Reading a nanobody interface, mutation by mutation

The target is a gamma-glutamylcyclotransferase AIG2-like domain-containing protein from Wenyingzhuangia: MYKLFTYGTLQDETVQQMLFNKKIKGIPDSIIGFDKKEINLEGNIYPILIKNQKSLEKIKGTCYNLSESDILICDEYEGCEYKRITTKLTSGIKAWVYISSKE

The starting binder is a 120-residue nanobody: QVQLQESGGGLVQAGGSLRLSCAASGSFRDLQIAGWYRQAPGKQRELVAAISRRGRGNYANSVKGRFTISRDNAANTVYLQMNSLKPEDTAVYYCNVLVRDEFGFHVLYWGQGTQVTVSS

Folding the sequences together gives this model.
């Protein structure tokens, strides 16, 4: 079983149904060590995360328990623009998170 | 922003076939996953089929073996071939797409819906 933390579209039940043909229950959690900024693009507000190891701001999201087949589907969904790393959530749980492949 | 153009619905007798299409246009990097939901009167909207960027399809049990989802990536268009239609398939069918926009974010869009009516 893989623990995956996400703050983005994987939390959307419609997206889950399209990706996995099921809805997945998760547990609210958060991460620190990032700054969350908002950019306005053509009237839509988008959050972006910028790595900042000194930041104590909690970035809210959801932690899911995924099967190996489900995490591979997530890898395909995120594509080559993202990579998985492990991190410690504020709850103390170790989980995977997707970050930009370009650093 | 993304626009969805849906077509292919209508009235058909049981046992017949229809092909729905949904063309995505506008500003986005690529169409990641696309699918069809349907909603019958008095029922909740349900997933019918979805197809990944690489062409992997998944289907609701009620349509498996009768419906086929496919996509044309050059045209950013998704198709739902519906065969052996039953009166229970009567619903408004909504195309939906998940795109990666020009800034790398995933954004979900819904079509306006297409009526499919299957008479006995």
């Amino acid at each position: 079983m893989y623990k995956l933390f996400t703050y983005g579209t994987l939390q959307d039940e419609t997206v889950q149904q399209m990706l996995f043909n099921k809805k997945i229950k998760g547990i609210p959690d958060s991460i620190i060590g990032f700054d969350k900024k908002e950019i306005n693009l053509e009237g839509n507000i988008y959050p972006i995360l910028i790595k900042n190891q000194k930041s104590l701001e909690k970035i809210k999201g959801t932690c899911y328990n995924l099967s190996e087949s489900d995490i591979l589907i997530c890898d395909e969904y995120e594509g080559c623009e993202y990579k998985r790393i492990t991190t410690k959530l504020t709850s103390g749980i170790k989980a995977w998170v997707y970050i930009s492949s370009k650093e | 922003q993304v626009q969805l153009q849906e077509s292919g619905g209508g009235l058909v007798q049981a046992g017949g076939s229809l092909r729905l299409s949904c063309a995505a246009s506008g500003s986005f990097r690529d169409l990641q996953i696309a699918g069809w939901y349907r909603q019958a009167p008095g029922k909740q909207r349900e997933l019918v089929a979805a197809i990944s960027r690489r062409g992997r399809g998944n289907y609701a049990n009620s349509v498996k073996g009768r419906f086929t989802i496919s996509r044309d990536n050059a045209a950013n268009t998704v198709y739902l071939q519906m065969n052996s239609l039953k009166p229970e398939d009567t619903a408004v069918y909504y195309c939906n797409v998940l795109v990666r926009d020009e800034f790398g974010f995933h954004v979900l869009y819904w079509g306006q819906g297409t009526q499919v009516t299957v008479s006995s």

The site includes two largely helical target stretches, Thr14 to Asn21 and Glu76 to Glu81, plus strand residues such as Leu41, Tyr46 and Ile48. The nanobody's framework and binding loops (CDR1, CDR2 and CDR3) cover the helices, and CDR3 also reaches the strands.

Numbering is sequential along each chain, and residues belong to the binder unless assigned to the target. All structures and binding outcomes here are computed predictions, not measurements. Each trial mutates the running best, initially the starting nanobody.

Problem 1. In CDR3, Leu98 rests on target Val15 and Tyr77, Phe103 on target Leu41, and Phe105 on target Tyr46 and Ile48. Is any binding penalty predicted from L98R, F103K and F105V together?

Solution. Yes, a large one, and no reliable pose emerges. Burying a charge at 98 or shrinking 105 may hurt, but the effects cannot be separated.

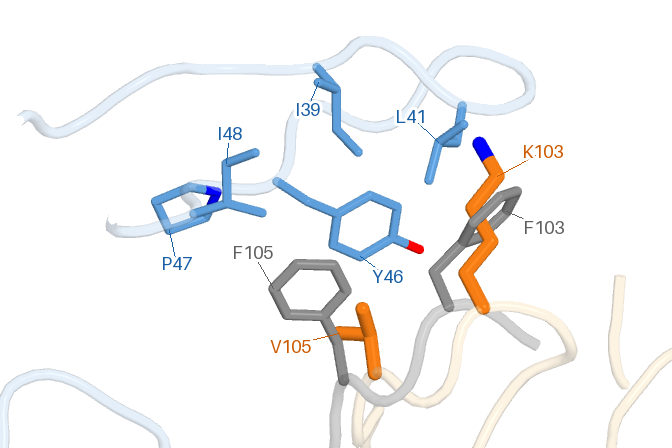
F105V and F103K on the earlier pose near target Leu41, Tyr46 and Ile48, with old side chains gray, new ones orange and target residues blue. In every panel, a dashed line is a polar contact in that particular model; the text goes by what most predictions agree on, which may be fewer bonds.

Problem 2. CDR2's Ser52 hydrogen-bonds to target Glu76, while Leu98 and His106 touch target Tyr77. Are S52H, L98W and H106A together predicted to strengthen or weaken binding?

Solution. They are predicted to weaken it greatly. The binder cannot be placed confidently, so crowding by the larger residues at 52 and 98 is only a guess.

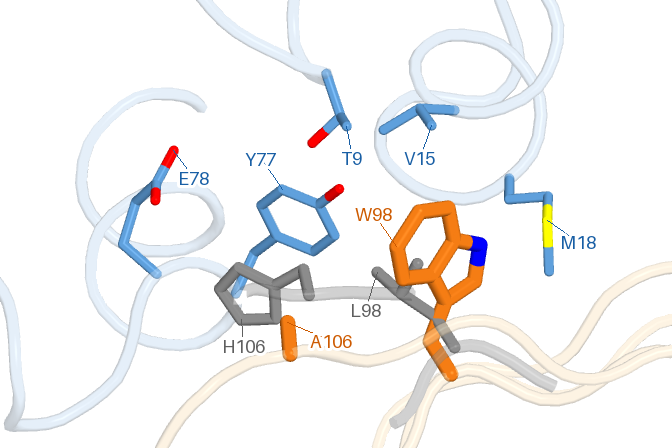
L98W and H106A near target Val15, Met18 and Tyr77.

Problem 3. I33L, F105Y and L108I alter CDR1's contact with target Met18 and Leu19, the ring on target Tyr46 and Ile48, and CDR3's contact with target Thr14. Claim: this variant and the running best are predicted to bind about equally. True or false?

Solution. False; predicted binding is worse, with no dependable pose. All three mutations are conservative, suggesting that exact shape matters somewhere among them.

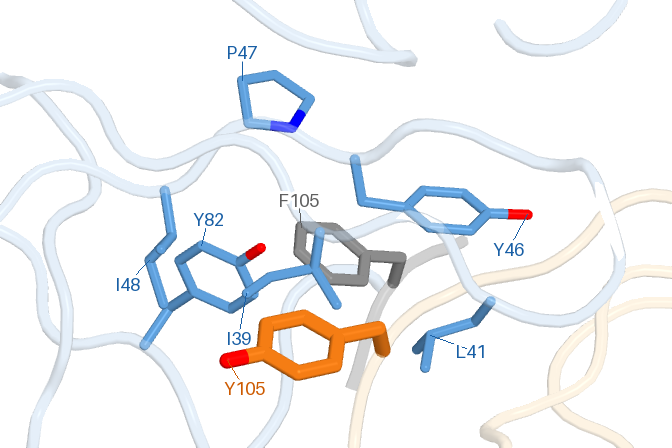
F105Y near target Ile39, Tyr46 and Ile48.

Problem 4. In CDR2, Tyr59's backbone hydrogen-bonds to target Asn21. In CDR3, Arg100 bonds to the backbone of target Tyr77 and Glu78, and Phe103 touches target Leu41. Would a variant with Y59L, R100N and F103I be expected to outcompete the running best?

Solution. No, it is predicted to lose. Its contacts are unresolved, though asparagine may be too short to replace arginine.

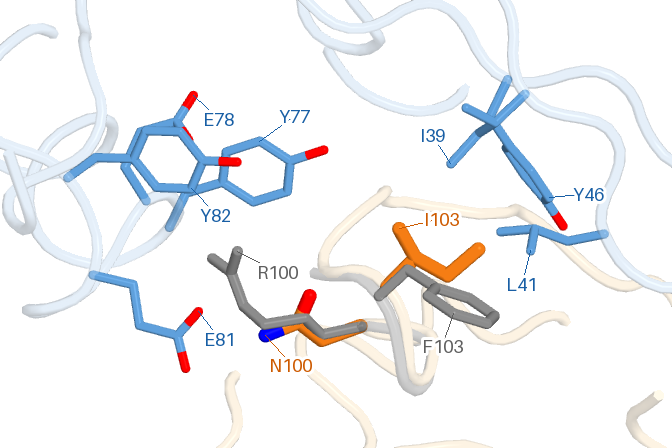
R100N and F103I on the earlier pose near target Leu41, Tyr77 and Glu78.

Problem 5. CDR1's Arg29 forms a salt bridge with target Glu81, Gln32 grazes target Glu76 and Tyr77, and CDR3's Asn96 meets target Met18. Is any binding penalty predicted from R29D, Q32N and N96Y?

Solution. Yes, a severe one. No trustworthy pose shows why, but aspartate could repel target Glu81, and tyrosine could crowd target Met18.

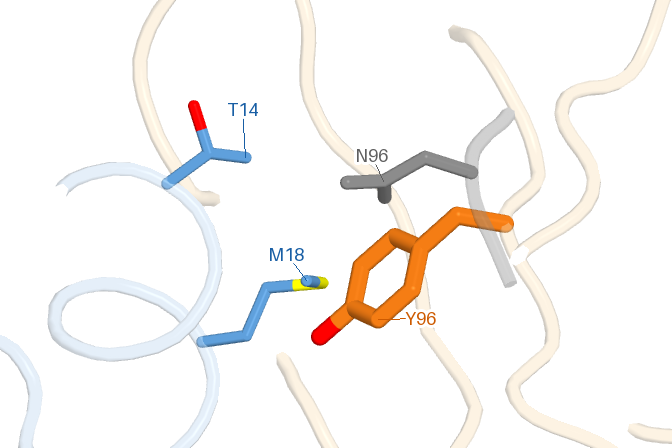
N96Y near target Thr14 and Met18.

Problem 6. Y59F, F105L and L108P change the residues contacting target Asn21, the target strands and target Thr14, respectively. Is the variant predicted to strengthen or weaken binding?

Solution. It is predicted to weaken it, and its placement is uncertain. Leucine lacks the flat ring at 105, and proline might distort CDR3's backbone.

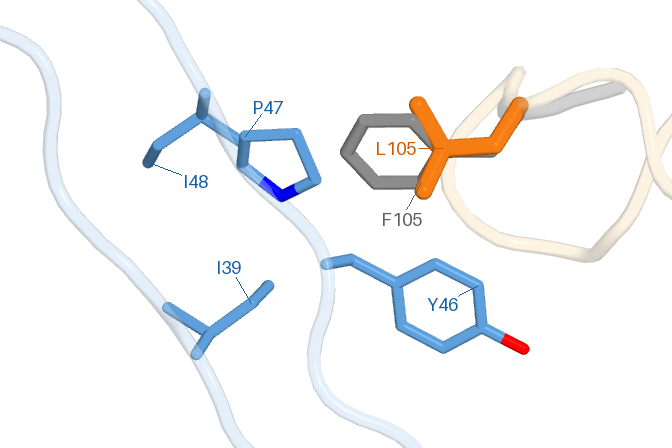
F105L on the earlier pose near target Ile39, Tyr46 and Ile48.

Problem 7. Y59R, R100N and L108Y replace partners of target Asn21, the target's Tyr77 to Glu81 stretch and target Thr14. Claim: predicted binding stays about equal to the running best's. True or false?

Solution. False; it is predicted to be far worse, without a credible pose. R100N is shared with trial 4, but has companions both times, so blame remains open.

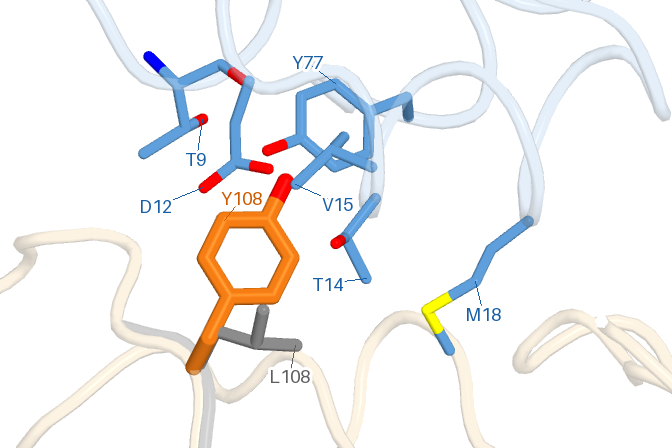
L108Y on the earlier pose near target Thr14, Val15 and Met18.

Problem 8. H106N alone replaces the CDR3 histidine lying against target Tyr77. Would this variant be expected to outcompete the running best?

Solution. Plausibly not; the predictions look evenly matched. Asn106 keeps that contact and adds a hydrogen bond to the same residue's backbone, while Leu98 picks up target Met18. The new bond may merely offset the lost ring. The starting design remains the running best.

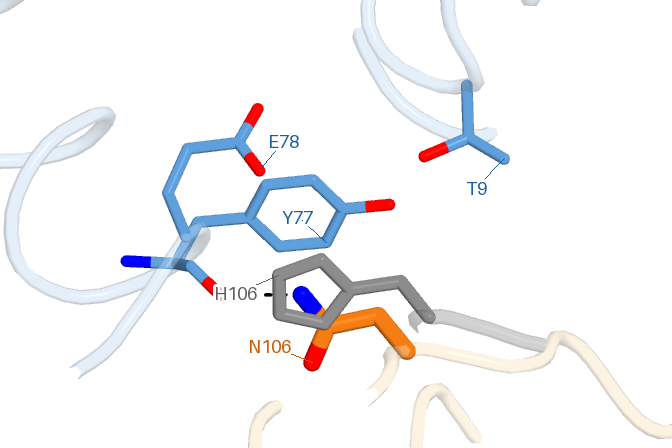
H106N near target Thr9, Tyr77 and Glu78.

Problem 9. CDR1's Asp30 has no steady partner, Leu98 touches target Val15 and Tyr77, and His106 touches target Tyr77. Is any binding penalty predicted from D30Y, L98V and H106N?

Solution. None; the prediction is a bonus, and all three carry forward. Tyr30 lies against target Glu81 and hydrogen-bonds to it. Val98 retains only target Tyr77, whose backbone Asn106 again bonds. Gln32 settles against that tyrosine, while Leu108 leaves target Thr14. Since H106N alone is neutral, the gain probably involves D30Y, L98V or the combination.

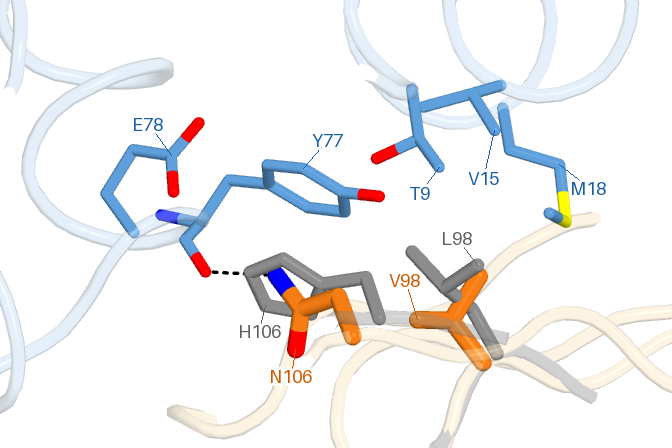
H106N and L98V near target Val15, Tyr77 and Glu78.

Problem 10. Arg29 pairs with target Glu81 but also sits near the like charge of target Lys102. Is R29Y predicted to strengthen or weaken binding?

Solution. It is predicted to weaken it. Tyr29 finds no lasting contact, suggesting that the salt bridge is worth more than any relief from repulsion.

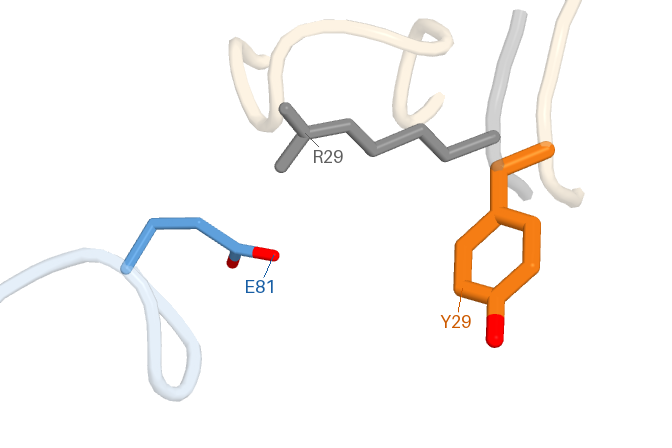
R29Y near target Glu81.

Problem 11. CDR2's Ala50 touches target Met18, Phe103 touches target Leu41, and Phe105 now lies on target Ile39 and Tyr46. Claim: A50L, F103H and F105Y leave predicted binding about equal. True or false?

Solution. False; predicted binding is much worse. The binder adopts a different pose, where Leu50 meets target Met18 and Leu19 but neither new ring holds a contact. Extra bulk at 50 may displace the binder, or the more polar rings may suit the strands poorly.

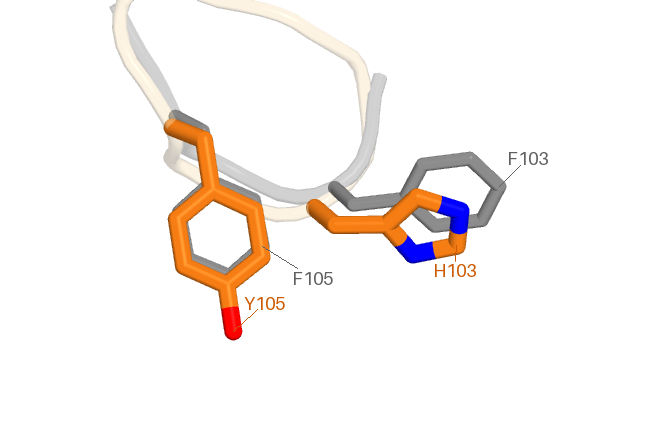
F105Y and F103H, with the old binder laid onto the new pose and no target residue close enough to draw.

Problem 12. Y30E replaces the CDR1 tyrosine that touches and hydrogen-bonds to target Glu81. Would this variant be expected to outcompete the running best?

Solution. No, it is predicted to lose. Glu30 has no stable partner, and Gln32 stops leaning on target Tyr77. Like the original aspartate, glutamate is probably a poor neighbor for the negatively charged target Glu81.

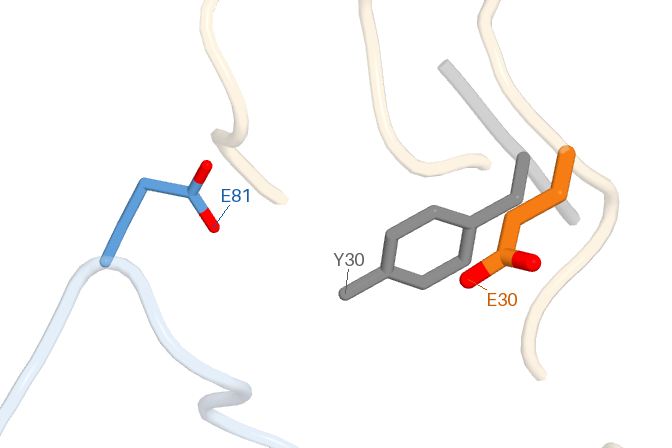
Y30E near target Glu81.

Problem 13. Arg29 and Arg100 both form salt bridges with target Glu81, Arg100 also bonds to the target backbone, and Ser52 only brushes target Glu76. Is any binding penalty predicted from R29T, S52L and R100Y?

Solution. Yes, a large one. The pose shifts, and although Leu52 meets target Leu19 and Glu76, Thr29 and Tyr100 hold nothing steadily. Gln32's packing and Asn106's bond with target Tyr77 disappear, as does Phe105's contact with target Tyr46. Losing both positive charges plausibly unmoors the loops.

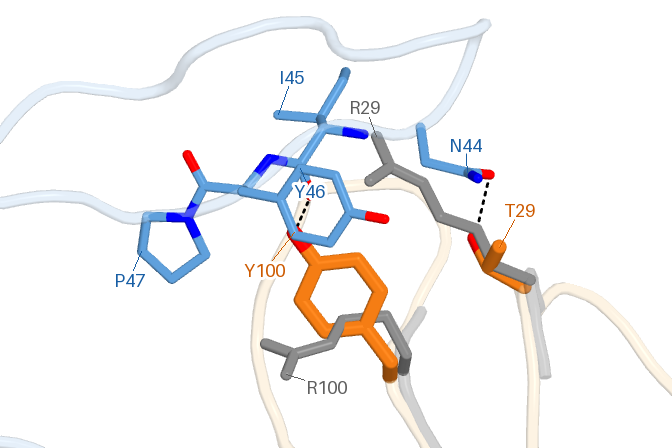
R100Y and R29T, with the old binder laid onto the new pose and target Asn44, Ile45, Tyr46 and Pro47 drawn.

Problem 14. CDR1's Gly35 skims target Met18, while Phe105 and Val107 in CDR3 both press on target Tyr46. Are G35K, F105V and V107A predicted to strengthen or weaken binding?

Solution. They are predicted to weaken it sharply, leaving no convincing pose. Lysine may not fit where glycine sits, and the smaller CDR3 residues offer less hydrophobic surface.

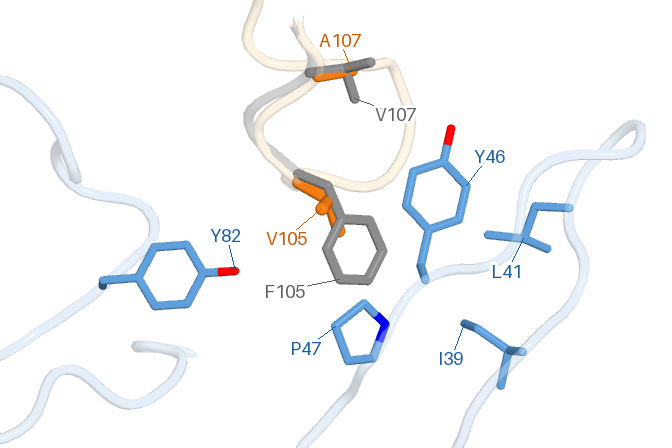
F105V and V107A on the earlier pose near target Ile39, Leu41 and Tyr46.

Problem 15. Gln32 touches target Tyr77 and bonds to its backbone, and CDR2's Arg54 forms a salt bridge with target Glu76. Arg100 engages target Tyr77, Glu78 and Glu81. Would a variant with Q32P, R54G and R100K be expected to outcompete the running best?

Solution. Yes, it is predicted to win, and it becomes the running best. Pro32 rests on target Tyr77, and Gly54's backbone hydrogen-bonds to target Glu76. Lys100 keeps the salt bridge to target Glu81 and the bond to target Glu78's backbone, and Phe105 gains target Leu41. Proline may stiffen CDR1 and glycine may let CDR2 approach closely, but no mutation earns individual credit.

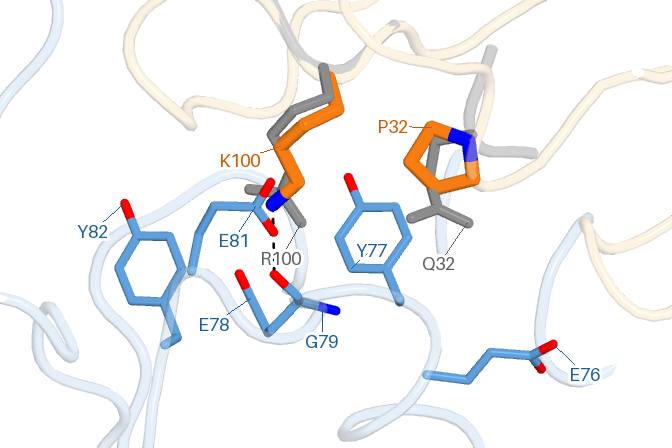
R100K and Q32P near target Tyr77, Glu78 and Glu81.

Problem 16. F103E puts an acid in place of the CDR3 ring touching target Leu41. Would this variant be expected to outcompete the running best?

Solution. Yes, predicted binding improves, and the mutation is kept. Glu103 only grazes target Lys37, while Phe105 trades target Leu41 for that lysine. Tyr30 firms up its packing against target Glu81, and framework Tyr37 bonds to target Gln17. Leu47 loses target Met18, and Asn106 loses its bond to target Tyr77. Attraction to the lysine may help, but these contacts do not clearly explain the gain.

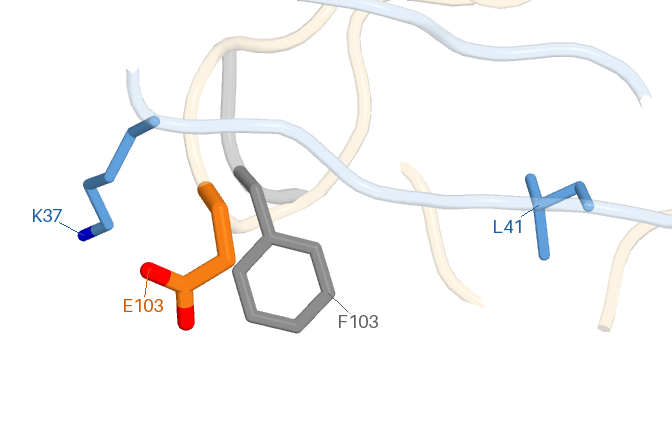
F103E near target Lys37 and Leu41.

The overall best carries D30Y, Q32P, R54G, L98V, R100K, F103E and H106N, and is predicted to bind far better than the start, with a confidently modelled interface: QVQLQESGGGLVQAGGSLRLSCAASGSFRYLPIAGWYRQAPGKQRELVAAISRGGRGNYANSVKGRFTISRDNAANTVYLQMNSLKPEDTAVYYCNVVVKDEEGFNVLYWGQGTQVTVSS

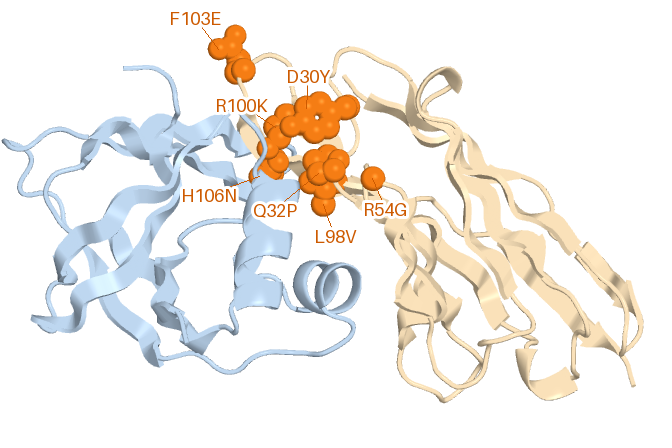
The final complex, with the target pale blue, the binder pale orange and side chains that differ from the start as orange spheres.

The predictions favor surrounding target Glu81 with arginine at 29, tyrosine at 30 and a long, positive side chain at 100. They also prefer glutamate to phenylalanine at 103. Single mutations support the choices at 29, 30 and 103, whereas the evidence at 100 comes from combinations.

Around target Glu76 and Tyr77, the favored design uses compact residues: Pro32, Gly54, Val98 and Asn106, though histidine does about as well at 106 in the starting design. On the target strands it keeps hydrophobic Phe105 and Val107. Every replacement of Phe105 loses, although always alongside other mutations. Against target Thr14 to Asn21, it retains nonpolar Ile33, Leu47, Ala50 and Trp110, packing from Asn96, and hydrogen bonds from Tyr37, Asn58 and Tyr59's backbone.

The predictions argue against removing the positive charges near target Glu81 or putting an acid at 30. More tentatively, they disfavor trimming the side chains at 105 and 107, or adding bulk at 35, 50, 52, 96 and 98, where the binder faces the target helices.